Mutations in an antibody Fv directed at a heavy metal transport protein

The chemical problem at this site is how to grip a surface built largely from small residues. The target, a heavy metal transport/detoxification protein from Actinomycetes, presents loops and the start of a helix in which glycine, threonine and cysteine lie among a few hydrophobic side chains and a glutamate. A binder must accommodate exposed backbone, nonpolar patches and charge together. All structures and binding effects described here are computed from models of the interface, and none is measured.

Target sequence: MSTTTSVTSTYTVTGMTCGHCVSSVKAEVGRIDGVTEVAVDLASGTVTVTSDAAPADTAVAAAIEEAGYELVAPAAEAPEAPEAPEAGASCCGSCH

Starting Fv: VH: EVQLVESGGGLVQPGGSLRLSCAASGFTVEDSDIHWVRQAPGKGLEWVASILLEEGDTYYADSVKGRFTISADTSKNTAYLQMNSLRAEDTAVYYCARVESSAVFLYWGQGTLVTVSS VL: DIQMTQSPSSLSASVGDRVTITCRASQSISKWLAWYQQKPGKAPKLLIYSASTLQSGVPSRFSGSRSGTDFTLTISSLQPEDFATYYCQQHVNIFATFGQGTKVEIK

Predicted complex (target, then binder):
Amino acid sequence: MSTTTSVTSTYTVTGMTCGHCVSSVKAEVGRIDGVTEVAVDLASGTVTVTSDAAPADTAVAAAIEEAGYELVAPAAEAPEAPEAPEAGASCCGSCH
Amino acid sequence: EVQLVESGGGLVQPGGSLRLSCAASGFTVEDSDIHWVRQAPGKGLEWVASILLEEGDTYYADSVKGRFTISADTSKNTAYLQMNSLRAEDTAVYYCARVESSAVFLYWGQGTLVTVSS
Amino acid sequence: DIQMTQSPSSLSASVGDRVTITCRASQSISKWLAWYQQKPGKAPKLLIYSASTLQSGVPSRFSGSRSGTDFTLTISSLQPEDFATYYCQQHVNIFATFGQGTKVEIK
């Protein structure tokens, strides 16, 4: 689009369970340059950002972390544990 | 001092209705989230409903959706749980609870017993 | 639905014992797990949140840890006041779910 139009970007965020969570996320994400609206849906754990241009994912992640929550990484790399440990692979009864 | 006091529990017939109250002191309900968590006798904890008063949003467990309504009266600093179409499996101690900054249940009332029996 | 499975369902221990209780999530919940203590006739008391953060005023003999979707509550030296039922709870989202509880009894 060659004109100034709003874009909408949607992010999945974990750890948001309260009304203060909503306010904190709106405040921190709203400080990102170009952001005009922030909506939080606690049922789905999503944050929807309306802005002049799609914000950098790193800026959104930093804002979410500053608010006290975690942005779910897009598919490329997962910072969390990849899978549950396999049964019987971690420790046996002969460990101290 | 943050305090939550539940009231309104009692014996009720199946299909009946009951309204629980959660009177708050030491904080303003309007700026807060209030939750109901129940515990059937000898059983574990089950989250029931939440009201986020700053946002005006409500959330319900599937087991109670359509039968229970959470609300608040900010002028009385009190939250309510209206329970309709009660069933035997709704028999429990009902706690109201408040979330703090960590988004977990830090403050709890003493609970009020609801018994749904013929 | 995120299911939380605790083990054991009960245990017997003596004062001074090291006690370990586990909680497994049915899917990834990141670090968003809390532990509660409940004594008979009382409301639950928050011990730990975010897997390993000790709530203010909780004795340091309580600790929490995470390995993937497995979470552990440890009491390093059991005291008489620690005989209670313990619950884990995921706090990933607004739809809280609890484990079924672990009762710690005096041997």

The prefixes H: and L: mark the binder's heavy and light chains, and unprefixed residues belong to the target. Numbering is sequential along each chain. Each round is compared with the reference, the best design so far, which is initially the starting Fv.

Round 1. With H:Leu52→Trp and L:Trp32→Thr, predicted binding goes down sharply. In the reference, H:Leu52 of CDR-H2 rests against Cys18, while L:Trp32 of CDR-L1 hydrogen-bonds to Thr14 and lies across Thr14, Gly15, Tyr69 and Glu70. The variant cannot be placed reliably, so its contacts are unknown. Threonine is probably too small to cover what the indole covers, and the new tryptophan may fit poorly beside Cys18. Neither mutation is kept.

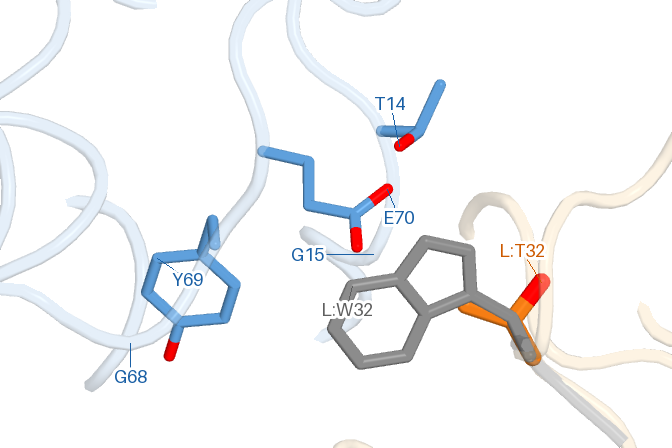
L:Trp32→Thr, laid onto the reference pose beside Thr14, Gly15, Tyr69 and Glu70, with the old side chain gray, the new one orange and target residues blue. Throughout, dashed lines are the polar contacts of just the one model drawn; the discussion ignores those that don't recur across predictions.

Round 2. The variant with H:Leu52→His and L:Lys31→Asn is expected to be much less able to bind the target. No dependable pose emerges. Histidine puts a polar ring where leucine meets the fairly nonpolar Cys18, and asparagine removes a positive charge that only grazes Glu70. Losing the closer contact seems the likelier cause, although the pair does not establish this. Both are discarded.

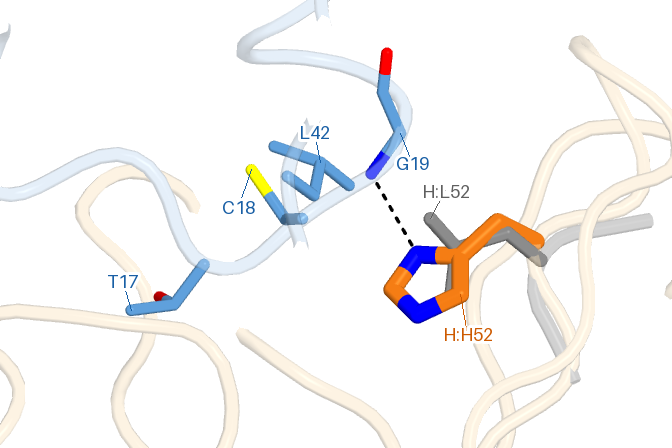
H:Leu52→His with Thr17, Cys18, Gly19 and Leu42.

Round 3. Incorporating H:Leu52→Val and L:Trp32→Ile is predicted to reduce affinity greatly. Both replacements are hydrophobic, yet the binding geometry is again unresolved. Valine may fall short of Cys18, and isoleucine has neither the flat face nor the hydrogen-bond donor of tryptophan. Hydrophobicity alone appears insufficient at one or both positions, and the reference stands.

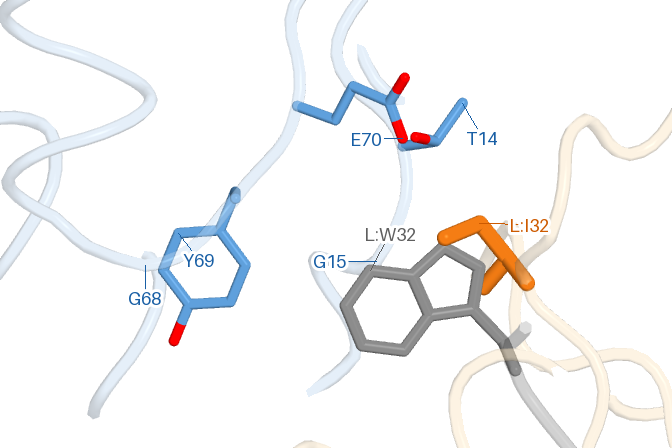
L:Trp32→Ile with Thr14, Gly15, Tyr69 and Glu70.

Round 4. The computed effect of L:Ile94→Ser and L:Phe95→Leu on binding, judged against the reference, is a large reduction. These CDR-L3 neighbours cover a mostly nonpolar patch, with L:Ile94 against Thr17 and Leu42 and L:Phe95 against Ala43. Shrinking both, and making one polar, plausibly leaves that patch poorly covered, but there is no trustworthy pose to confirm it. The pair is dropped.

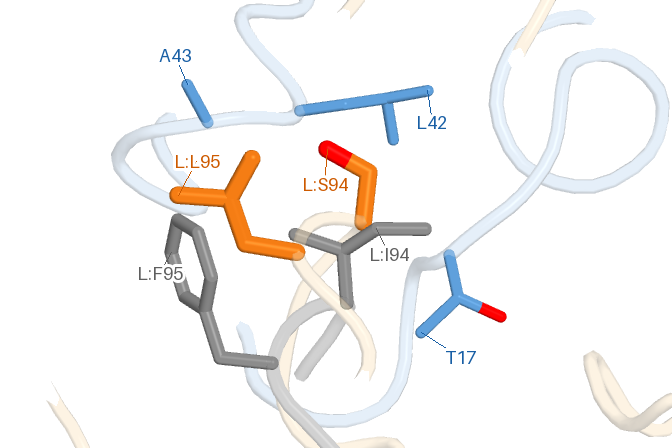
L:Ile94→Ser and L:Phe95→Leu with Thr17, Leu42 and Ala43.

Round 5. Consider H:Tyr59→Lys with L:Val92→Asn, a pair that worsens predicted binding. The ring of H:Tyr59 in CDR-H2 sits on Leu42 and Ala43, whereas lysine merely brushes Ala43, and the pose shifts. In CDR-L3, L:Asn92 preserves both the packing of valine on Thr14 and its backbone-to-backbone hydrogen bond with Gly15, which needs no particular side chain. The contacts therefore point to the lost ring as the probable cost. Neither mutation is retained.

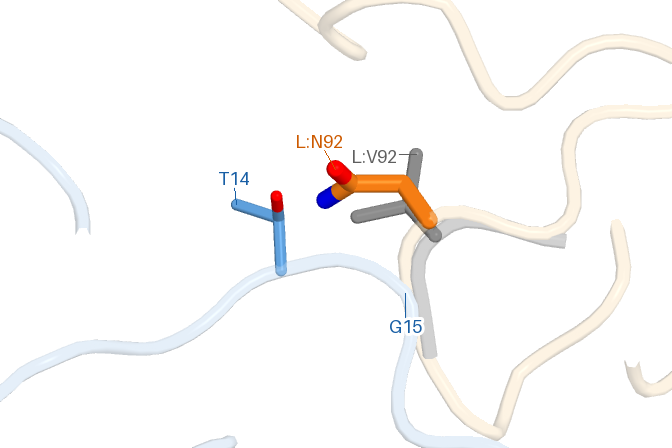
L:Val92→Asn with Thr14 and Gly15.

Round 6. Relative to the reference, L:Asn93→Ile with L:Ile94→Phe makes the Fv a poorer binder in the prediction. L:Asn93 lightly touches Met16 and Thr17, and isoleucine keeps only the touch on Thr17. L:Phe94 still lies against Thr17 and Leu42, so its added bulk finds no new partner. These small differences do not clearly explain the decline. The reference is unchanged.

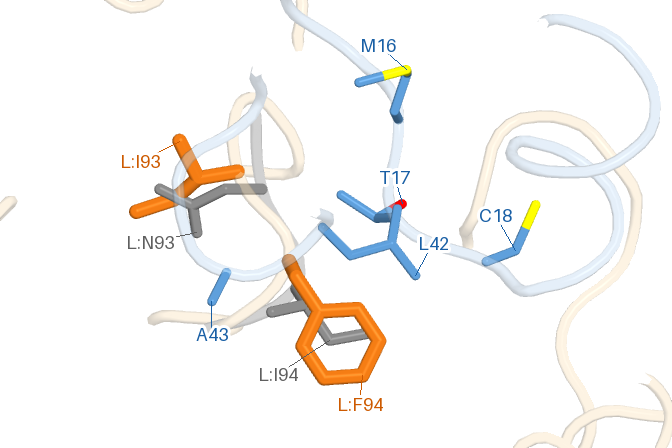
L:Asn93→Ile and L:Ile94→Phe with Met16, Thr17, Leu42 and Ala43.

Round 7. When H:Tyr59→Arg is combined with L:Ser30→Ala, modelled binding falls steeply. The variant has no well-defined pose. Arginine brings charge to the nonpolar Leu42 and Ala43, and alanine lacks the hydroxyl through which L:Ser30 of CDR-L1 can hydrogen-bond to Glu70. Either change could be responsible, and both are set aside.

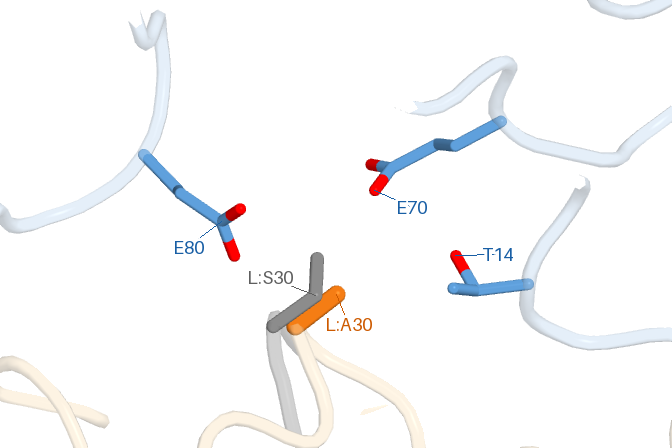
L:Ser30→Ala, laid onto the reference pose, with Thr14, Glu70 and Glu80.

Round 8. L:Trp32→His together with L:His91→Tyr is expected to leave the Fv far less able to bind. Its position on the target is uncertain. Histidine retains a ring and a possible donor at position 32, but offers much less surface to the stretch from Thr14 to Tyr69. L:His91 of CDR-L3 only skims Gly15 and Thr17, and a larger tyrosine might crowd them. Neither is carried forward.

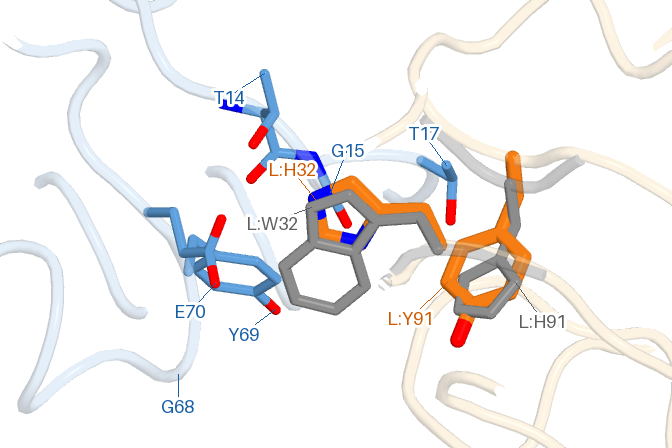
L:Trp32→His and L:His91→Tyr, laid onto the reference pose, with Thr14, Gly15, Thr17, Tyr69 and Glu70.

Round 9. Introducing L:Ser30→Asn and L:Trp32→Tyr is predicted to lower affinity substantially. Both replacements can still donate hydrogen bonds, and tyrosine is aromatic, but no reliable complex results. The original bonds to Glu70 and Thr14 may depend on exact donor positions, which both mutations move. The reference keeps serine and tryptophan.

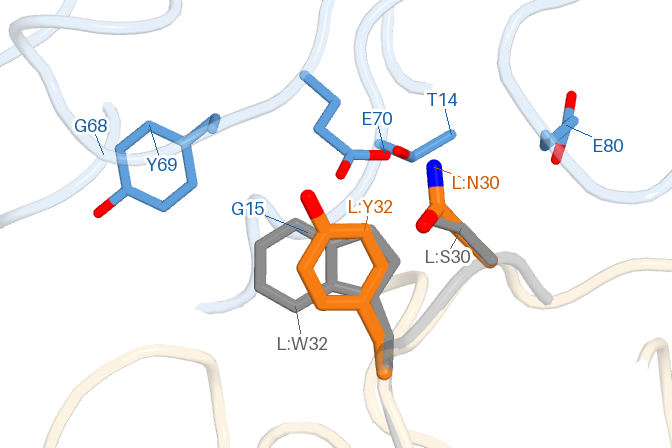
L:Ser30→Asn and L:Trp32→Tyr, laid onto the reference pose, with Thr14, Gly15, Tyr69 and Glu70.

Round 10. The effect of H:Asp33→Pro and L:Asn93→Leu on predicted binding is a severe reduction. H:Asp33 of CDR-H1 contacts Cys18 and hydrogen-bonds to the backbone of Gly19 near the start of the helix, where free amide groups suit a carboxylate. Proline has no such acceptor in its side chain and also constrains the loop. Leucine replaces a polar residue at the margin of Met16 and Thr17. With no settled pose, the lost hydrogen bond is only a likely explanation. The pair is rejected.

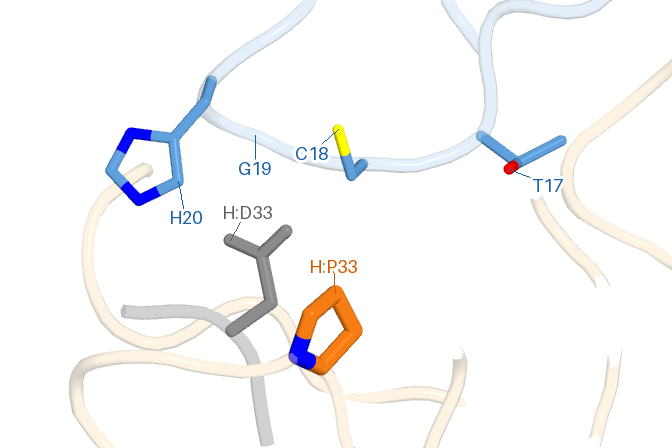
H:Asp33→Pro with Thr17, Cys18, Gly19 and His20.

Round 11. Consider H:Val99→Thr and L:Lys31→Ser, which together weaken computed binding. In CDR-H3, threonine keeps the faint contact that valine makes with Cys18. L:Ser31 loses the glancing approach of lysine to Glu70 and has no steady partner, and the pose moves. Weaker attraction to Glu70 or a hydroxyl in a nonpolar spot could contribute, but such marginal contacts explain little. Neither mutation is adopted.

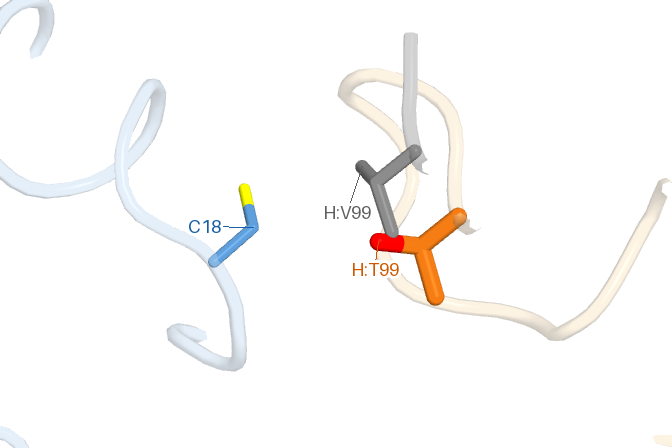
H:Val99→Thr with Cys18.

Round 12. Compared with the reference, L:Ser30→Gly and L:Lys31→Asp give a much poorer predicted binder. The hydrogen bond to Glu70 disappears, and neither new residue holds a steady target contact. The pose shifts, L:Trp32 loses its packing on Glu70, and across the interface H:Glu55 comes away from Val22. A plausible reading is that removing a donor and reversing a charge beside Glu70 unseats CDR-L1 and disturbs the whole Fv. Both are discarded.

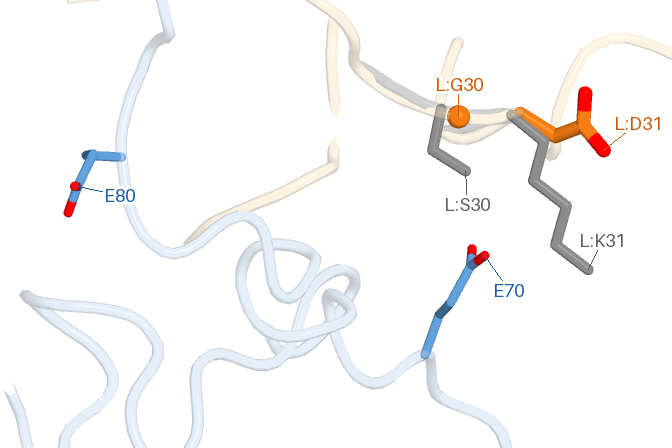
L:Ser30→Gly and L:Lys31→Asp with Glu70 and Glu80.

Round 13. With H:Leu52→His and L:Trp32→Thr, predicted binding drops markedly. This recombines mutations from rounds 2 and 1, and again gives no credible pose. The leucine on Cys18 and the indole over Thr14, Gly15, Tyr69 and Glu70 are lost together, so their separate contributions remain unknown. The reference stays.

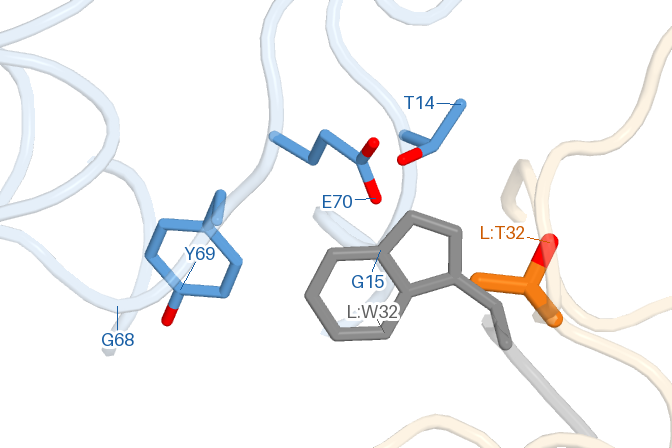
L:Trp32→Thr with Thr14, Gly15, Tyr69 and Glu70.

Round 14. The variant carrying H:Tyr59→Glu and L:Asn93→Ala is predicted to bind far less well. Its placement is undetermined. Glutamate, like lysine and arginine before it, substitutes a flexible charged chain for the ring on Leu42 and Ala43, which suggests that this patch disfavors charge of either sign as a replacement. Alanine also removes the amide near Met16 and Thr17, and every variant at L:Asn93 has declined, so that loss may matter too. Neither is kept.

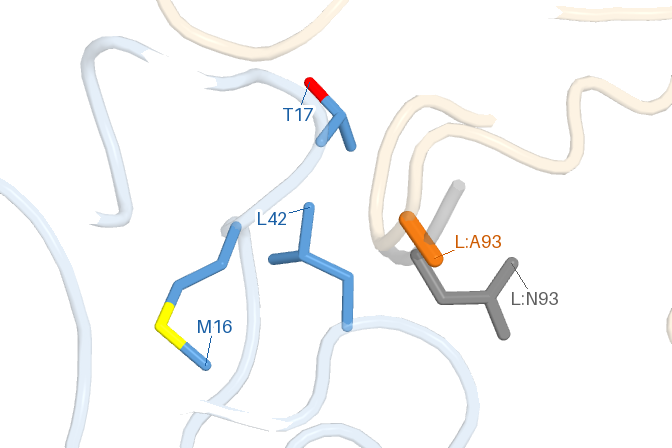
L:Asn93→Ala, laid onto the reference pose, with Met16, Thr17 and Leu42.

Round 15. Incorporating H:Glu54→Leu and H:Glu55→Leu is predicted to boost affinity. In this part of CDR-H2, H:Glu55 already lies against Val22, and H:Glu54 just reaches Ser23. H:Leu55 packs against both Gly19 and Val22, while H:Leu54 lightly touches Gly19 as well as Ser23. Leucine probably suits this uncharged helix face because it covers glycine and valine without the cost of stripping water from a carboxylate. Position 55 shows the firmer new contact, but the gain belongs to the pair. This variant becomes the reference.

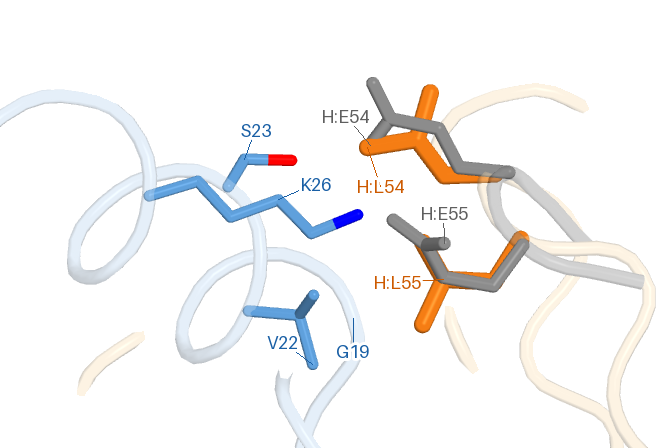
H:Glu54→Leu and H:Glu55→Leu with Gly19, Val22, Ser23 and Lys26.

Round 16. The predicted effect of H:Asp57→Glu and L:Ala96→Pro, judged against the new reference, is an improvement. H:Asp57 of CDR-H2 has no steady target contact, and the longer glutamate just reaches Leu42. Position 96 in CDR-L3 has no lasting contact as either alanine or proline. Proline might stiffen the loop that presents L:Ile94 and L:Phe95, but the contacts do not account for the gain. Both mutations are carried forward.

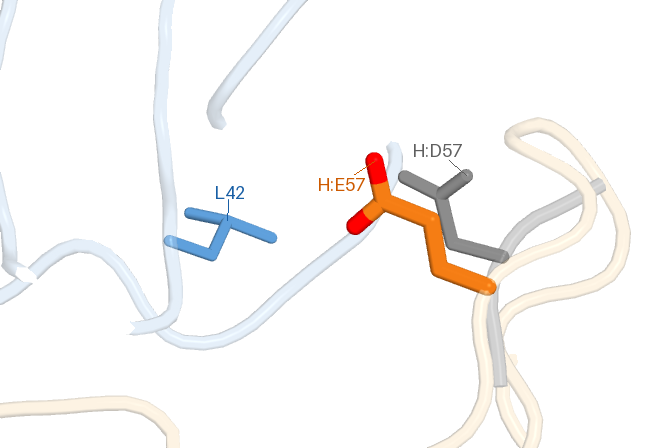
H:Asp57→Glu with Leu42.

The best design overall is that of round 16, carrying H:Glu54→Leu, H:Glu55→Leu, H:Asp57→Glu and L:Ala96→Pro. It is predicted to bind better than the starting Fv, with moderate confidence in the modelled interface. Most original contacts persist, although H:Tyr59 now packs only against Ala43.

Final Fv: VH: EVQLVESGGGLVQPGGSLRLSCAASGFTVEDSDIHWVRQAPGKGLEWVASILLLLGETYYADSVKGRFTISADTSKNTAYLQMNSLRAEDTAVYYCARVESSAVFLYWGQGTLVTVSS VL: DIQMTQSPSSLSASVGDRVTITCRASQSISKWLAWYQQKPGKAPKLLIYSASTLQSGVPSRFSGSRSGTDFTLTISSLQPEDFATYYCQQHVNIFPTFGQGTKVEIK

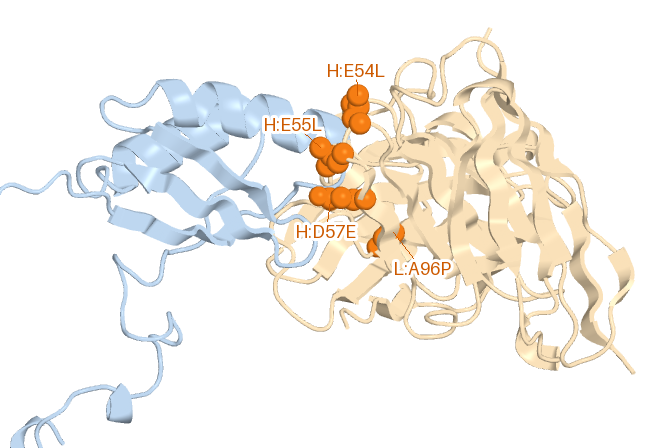
The whole final complex, with the target pale blue, the binder pale orange and side chains that differ from the start shown as orange spheres.

Because every round changes a pair of residues, preferences at single positions are inferences. The predictions favor a binder that holds the Thr14 to Gly19 segment from both sides. The light chain supplies a broad indole at L:Trp32, a small donor for Glu70 at L:Ser30 and a backbone hydrogen bond from L:Val92 to Gly15. The heavy chain supplies a carboxylate at H:Asp33 for the Gly19 backbone, a leucine at H:Leu52 for Cys18, and a backbone hydrogen bond to Thr17 from the untested H:Ala103.

Around this core, the predictions favor nonpolar cover: L:Ile94, L:Phe95 and H:Tyr59 over the patch formed by Thr17, Leu42 and Ala43, and leucines at heavy-chain positions 54 and 55 facing Gly19 and Val22. They also favor H:Glu57 with L:Pro96, for reasons that remain unclear. They disfavor smaller residues in place of L:Trp32, a change of size or polarity at H:Leu52, charged replacements for H:Tyr59, and loss of the donor or positive charge beside Glu70.